User: How does this antibody Fv sit on its target, small, acid-soluble spore protein I from Paenibacillaceae?

Target: MNITLREAIIQRVTDKNDDELTGIIEDSVGGAEQVLPGLGVLFEIIWQHSEKSAQSQMVTALKEHLA

Starting design: VH: QVQLVQSGAEVKKPGSSVKVSCKASGGIIRQYRISWVRQAPGQGLEWMGWIKAALGKTNYAQKFQGRVIITADESSNTAYMELNSLKSEDTAVYYCAKLNRRILDVDPSADYYGLDIWGQGTMVTVSS VL: DIVLTQTPLSLPVSLGDQASISCRSSQSLLLSDGDSDLHWYLQKPGQSPKLLIYKASNRFSGVPDRFSGSGSGTDFTLKISRVEAEDLGVYFCSQDLPQKPLTFGAGTKLELK

Backbone model:
Amino acid sequence: MNITLREAIIQRVTDKNDDELTGIIEDSVGGAEQVLPGLGVLFEIIWQHSEKSAQSQMVTALKEHLA
Amino acid sequence: QVQLVQSGAEVKKPGSSVKVSCKASGGIIRQYRISWVRQAPGQGLEWMGWIKAALGKTNYAQKFQGRVIITADESSNTAYMELNSLKSEDTAVYYCAKLNRRILDVDPSADYYGLDIWGQGTMVTVSS
Amino acid sequence: DIVLTQTPLSLPVSLGDQASISCRSSQSLLLSDGDSDLHWYLQKPGQSPKLLIYKASNRFSGVPDRFSGSGSGTDFTLKISRVEAEDLGVYFCSQDLPQKPLTFGAGTKLELK
């Protein structure tokens, strides 16, 4: 059975502890472009499960560094 | 594919400093975690630290904290390791090596662990 | 720091022999998925180390199938089913647990009798 990229990425990071997830994110930031969709999946999950104040802080940080 | 080419051998006096370069070709240094590992004559491998240029982050082994500075220059695609206050026991071959973790890659087979590419090594001799 | 103890430190062999090298860790190298973050490198005379086995049992690209790794947690073994001349050199185990200092074993020199 085929699985989606979203499902595949979630499956690869499921049950990872904080140190492992931190390492995965840090290894992916600035990496090959082929890891960007996976980072996107992780960001989607973080956004969906963050409080509005955290979401606002993320948007502020993004805006401050786009220019 | 990716190659790491290091600067040439150096002879130094105690108390001086050395800065070894590690230039990437076939890849982009910013994308990697670059470790520095040394090997004294007839001895094993000793990890000194790493840099992840994209994060502006370094991590140093406790033994070298305060004496080692690891940097990267994206414009020259080169990482550097500077070791200060040299002693005779710092005589060693110094290697750069890359870590290539791609667990989030669209292709699951692209992910490997371990130091998959090593530079050729730089002999640094510290003699009085 | 995590200490890796390799035995033996020197392993004399004849070509065609089976060889076995042990690496024992002072702490568990288990990751949350049940894999172990233990790697093997071969350093041939006059050369840089080269990755041989990653995550205890996975052969790196181009590594012949006469090399096999096994073990989990704290005890690991590298086996060579039939030693060839090109296999001579020093074998290092290494751990790379997330957020911890990387460490190496002291090495095992595989050499002709």

Model: Every structure and binding outcome here comes from computation rather than experiment. Numbering is sequential along each chain.

The heavy-chain CDR-H3 lies against the target's helices, with Leu104 among target Ile9, Ile24, Gly38, Leu39 and Leu42. The backbones of heavy-chain Ile103 and Asp105 hydrogen-bond to target Arg12. CDR-H2 covers target Glu26 to Gly30, while the light chain meets the stretch from Asp15 to Thr22.

User: After heavy-chain R30K and I103T, does binding go down?

Model: No, predicted binding goes up, and both carry forward. Position 30, in CDR-H1, only grazes target Gly30 either way. Thr103 keeps the backbone bond to target Arg12 but trades packing on Arg12 and Ile24 for Asp27 and Ser28. A small polar side chain may suit those neighbours, though neither substitution can be credited alone.

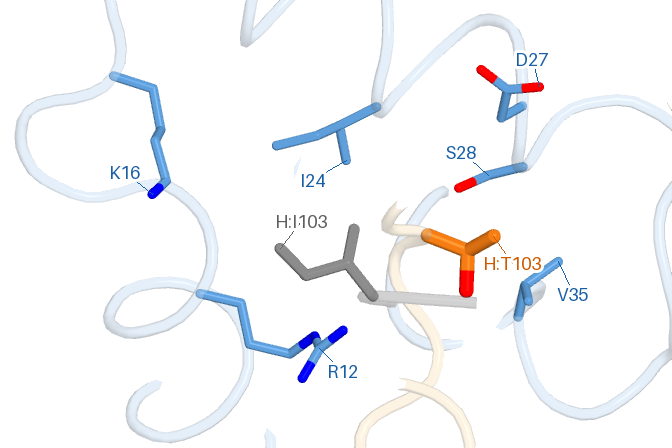
Heavy-chain I103T near target Arg12, Ile24, Asp27 and Ser28, with the old side chain gray, the new orange and target residues blue. Dashes in these pictures mark polar contacts in a single prediction; a bond that most other predictions lack is treated as absent in the text.

User: Would heavy-chain D107G disrupt binding?

Model: No, it enhances predicted binding and joins the working design. Neither residue at this CDR-H3 position holds a steady target contact, so contacts do not explain the gain. Glycine might let the loop settle more easily.

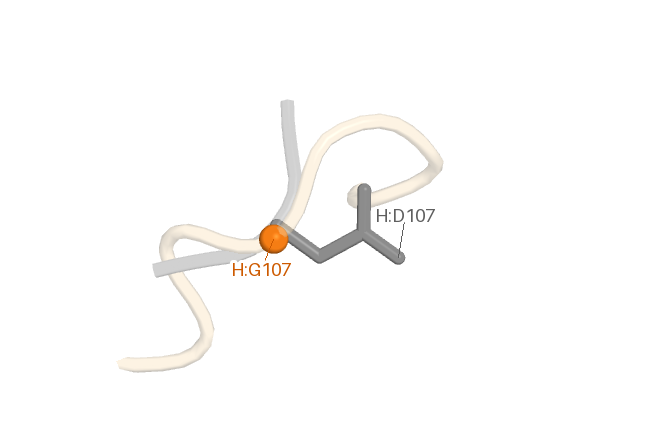
Heavy-chain D107G, with no target residue close enough to draw.

User: Rank heavy-chain T58I against the working design: which binds more strongly?

Model: Neither; they look equivalent in the predictions. This CDR-H2 position makes no lasting target contact with either side chain, and Thr58 stays.

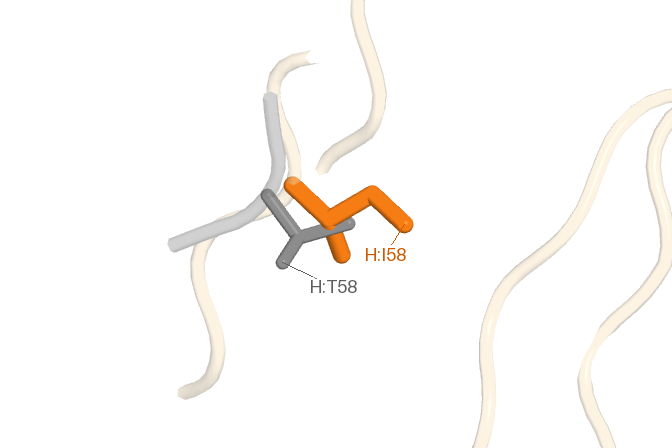
Heavy-chain T58I, with no target residue in drawing range.

User: Does binding drop after heavy-chain R101L?

Model: Yes, predicted binding drops sharply, so Arg101 stays. Leucine still rests on target Asp27, but puts a hydrocarbon where a positive charge faced that acid, a likely cost. Heavy-chain Arg102 also loses its packing on target Arg12, and heavy-chain Gln31 leaves target Gly31.

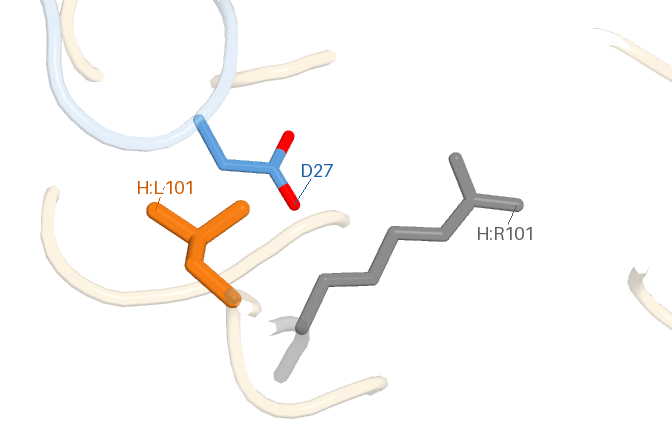
Heavy-chain R101L beside target Asp27.

User: Would heavy-chain T103G disrupt binding?

Model: Yes, modelled binding is severely disrupted. Glycine keeps the backbone bond to target Arg12 but loses threonine's packing on Asp27 and Ser28. That suggests the bond alone is not enough, and Thr103 remains.

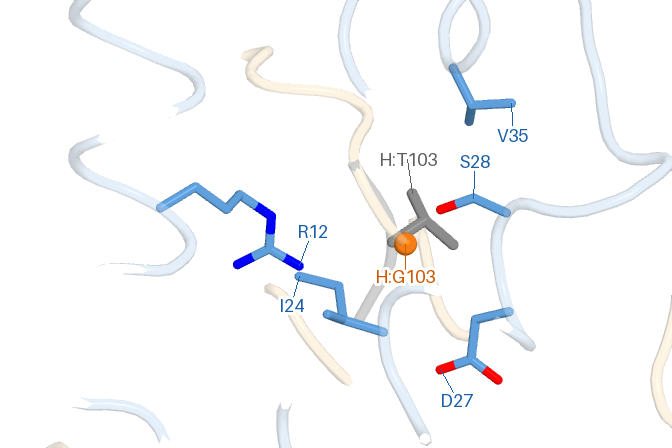
Heavy-chain T103G near target Arg12, Asp27 and Ser28.

User: Which binds more strongly, heavy-chain T103P or the working design?

Model: The working design, by a wide predicted margin, so it stands. Proline touches target Ile24 and Asp27, but the backbone bond to Arg12 disappears, as does heavy-chain Arg33's salt bridge to target Asp27. Proline's rigid ring and missing amide hydrogen probably fit this part of the loop poorly.

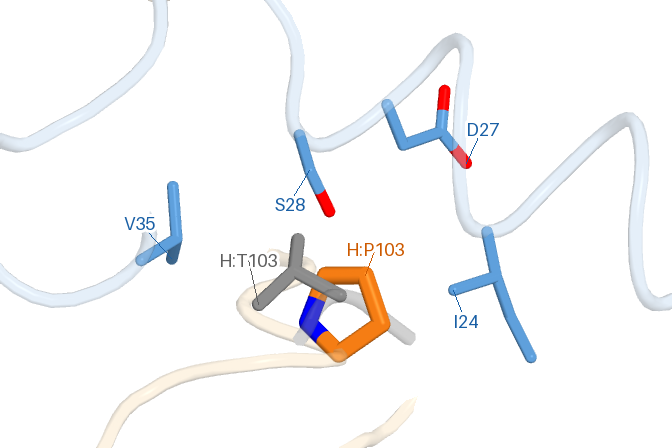
Heavy-chain T103P near target Ile24, Asp27 and Ser28.

User: With heavy-chain R102Q, does binding go down?

Model: No, it is predicted to rise, and Gln102 enters the working design. Arginine packs on target Arg12 and Ile24 but brings its positive charge close to Lys16. Glutamine keeps the packing and hydrogen-bonds to that lysine, plausibly turning repulsion into attraction. Light-chain Asp33 loses its salt bridge to target Lys16, while light-chain Ser32 regains a bond to the target's Asp15 backbone.

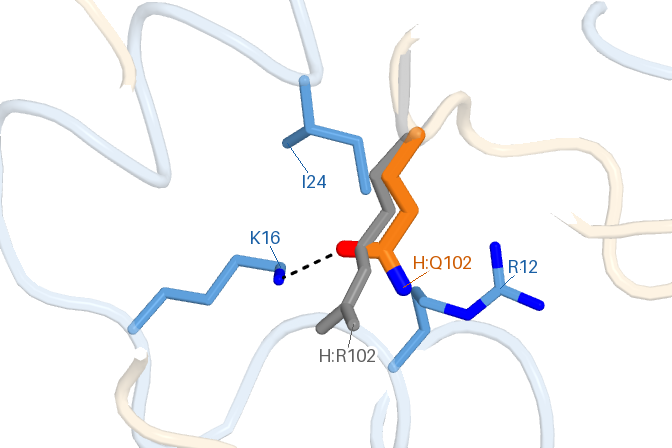
Heavy-chain R102Q among target Arg12, Lys16 and Ile24.

User: Would heavy-chain K52L with R101G disrupt binding?

Model: Yes, computed binding falls steeply, and neither is kept. In CDR-H2, Lys52 lies against target Asp27 and hydrogen-bonds to the Val29 backbone, whereas leucine only packs on Glu26. Gly101 loses hold of the target, and heavy-chain Gln102 loses its contacts too. Removing two positive charges beside an acidic patch is a likely cause, though their shares cannot be separated.

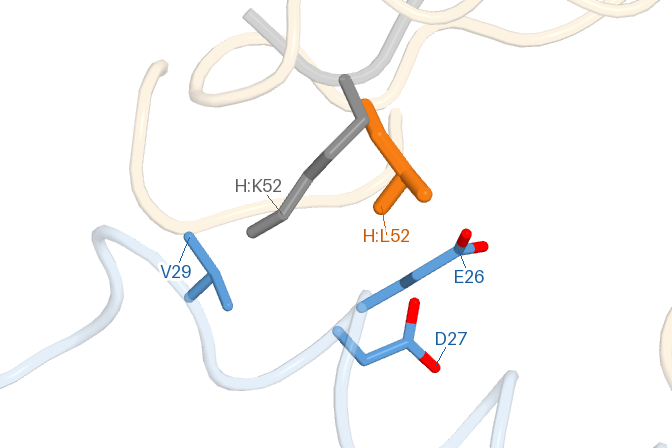
Heavy-chain K52L near target Glu26, Asp27 and Val29.

User: Rank heavy-chain L104I against the working design.

Model: The working design is predicted to bind more strongly, so Leu104 stays. Isoleucine keeps leucine's packing on target Ile24, Ser28, Gly38, Leu39 and Leu42 and its backbone bond to Ser28, and adds Ile9 and Val35. The contacts therefore do not explain the loss; branching nearer the backbone may fit this hydrophobic pocket less well.

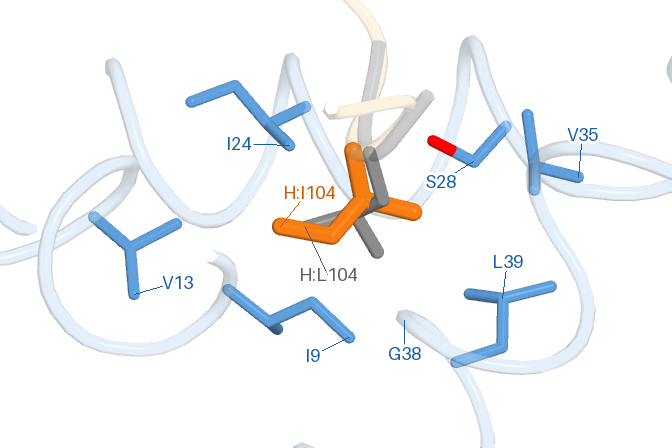
Heavy-chain L104I among target Ile9, Ile24, Val35, Gly38 and Leu39.

User: Does light-chain P98A lower binding?

Model: No, predicted binding stays level. In CDR-L3, proline packs on target Asp19 and Glu20, while alanine merely brushes them and Gly23. That packing seems to matter little, but Pro98 is retained.

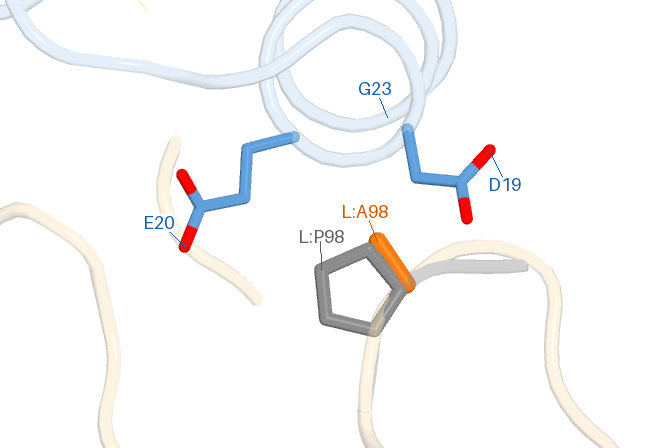
Light-chain P98A near target Asp19, Glu20 and Gly23.

User: Would heavy-chain D105I disrupt binding?

Model: No, modelled binding looks undisturbed. Both residues bond to target Arg12 through the backbone and touch Gln34, and isoleucine also reaches Val35. The negative charge appears dispensable, but without a gain Asp105 stays.

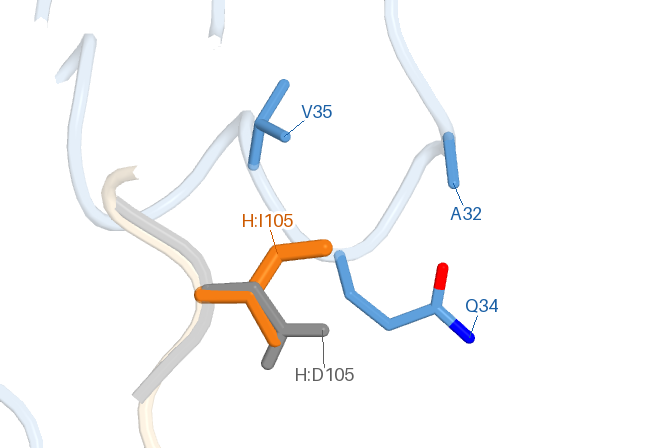
Heavy-chain D105I near target Ala32, Gln34 and Val35.

User: Which is stronger, heavy-chain Q31T or the working design?

Model: Neither; their predicted binding is about equal. This CDR-H1 contact shifts from target Gly31 to Gly30, on a loop that seems to accept either polar side chain. Gln31 remains.

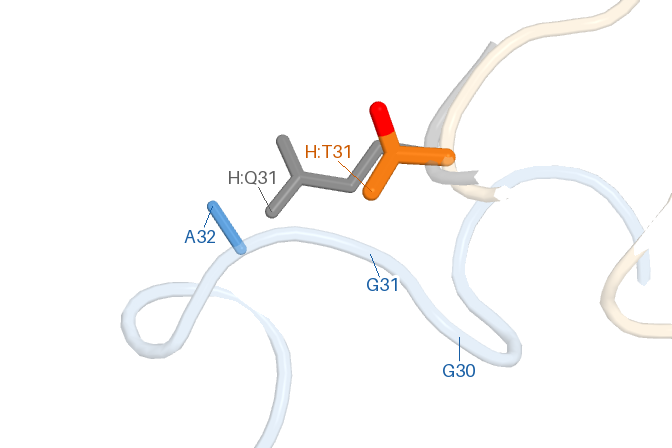
Heavy-chain Q31T beside target Gly30, Gly31 and Ala32.

User: After heavy-chain R101L and D105S together, does binding go down?

Model: Yes, predicted binding goes far down, and this candidate is set aside. Leu101 again leaves an uncharged side chain on target Asp27, while Ser105 keeps the backbone bond to Arg12 but loses Gln34. Heavy-chain Lys52 swaps its bond to target Val29 for salt bridges to Glu26 and Asp27. Since R101L alone also fares badly, it is the likelier cause.

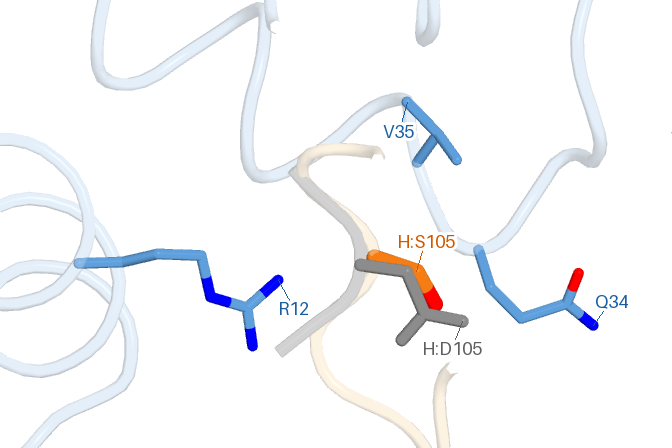
Heavy-chain D105S near target Arg12, Gln34 and Val35.

User: Would heavy-chain K30P disrupt binding?

Model: No, computed binding is about unchanged. Lysine only skims target Gly30 and proline makes no steady contact, so there seems little to lose. Lys30 stays.

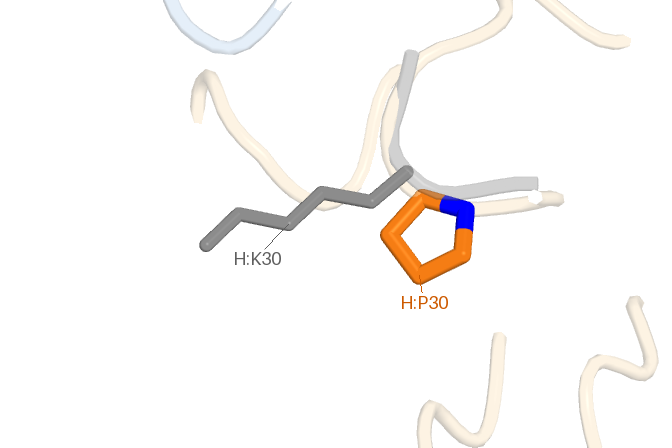
Heavy-chain K30P, with no target residue near enough to show.

User: Rank heavy-chain Q102Y with T103N against the working design.

Model: The working design has the stronger predicted binding and is kept. Tyrosine still packs on target Arg12 and Ile24 and bonds to the Arg12 backbone, but touches Lys16 without glutamine's hydrogen bond. Asparagine preserves threonine's contacts. The lost bond or the extra bulk may be responsible, but neither substitution is isolated.

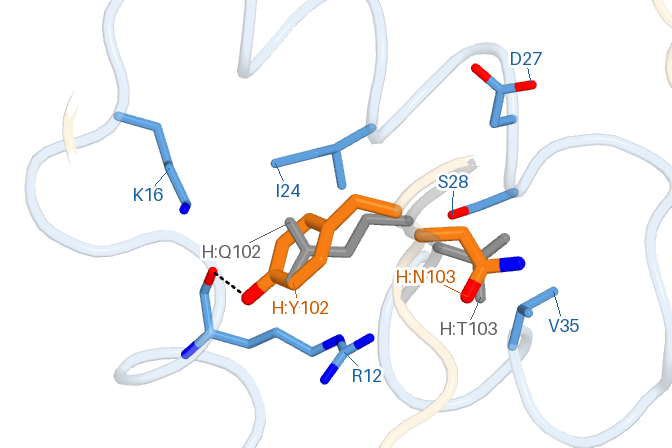
Heavy-chain Q102Y and T103N near target Arg12, Lys16, Ile24, Asp27 and Ser28.

User: Which design comes out best overall?

Model: The one carrying heavy-chain R30K, R102Q, I103T and D107G. Its predicted binding is far better than the starting design's, and its interface is modelled with confidence.

Final design: VH: QVQLVQSGAEVKKPGSSVKVSCKASGGIIKQYRISWVRQAPGQGLEWMGWIKAALGKTNYAQKFQGRVIITADESSNTAYMELNSLKSEDTAVYYCAKLNRQTLDVGPSADYYGLDIWGQGTMVTVSS VL: DIVLTQTPLSLPVSLGDQASISCRSSQSLLLSDGDSDLHWYLQKPGQSPKLLIYKASNRFSGVPDRFSGSGSGTDFTLKISRVEAEDLGVYFCSQDLPQKPLTFGAGTKLELK

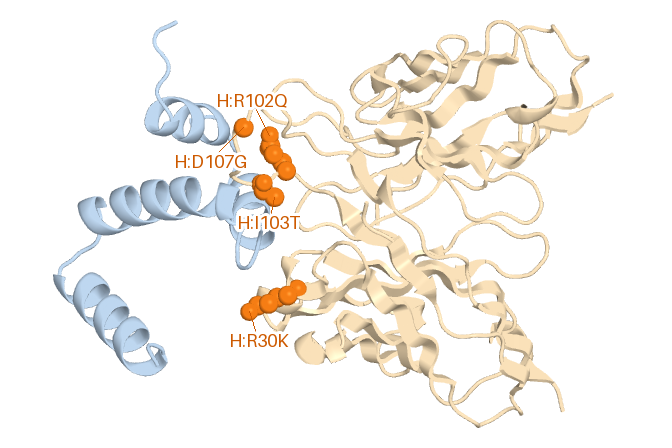
The final complex, with the target pale blue, the binder pale orange and side chains that differ from the start as orange spheres.

User: What does this target want from a binder?

Model: The predictions favor an interface centred on the heavy-chain CDR-H3. Leucine at 104 suits the hydrophobic pocket around target Ile24, Leu39 and Leu42, and the backbones at 103 and 105 hold target Arg12. Position 103 does best with small, polar threonine, 102 with neutral glutamine that can bond to target Lys16, and 107 with glycine over aspartate.

Around target Glu26 and Asp27, the models favor positive side chains, most clearly heavy-chain Arg101, accompanied by Arg33, Lys52 and Lys57. Heavy-chain positions 30, 31, 58 and 105 and light-chain 98 tolerate the single substitutions tried. In the heavy chain, the predictions argue against losing Arg101, placing a positive charge at 102, using glycine or proline at 103, or putting isoleucine at 104, even though it touches more of the target.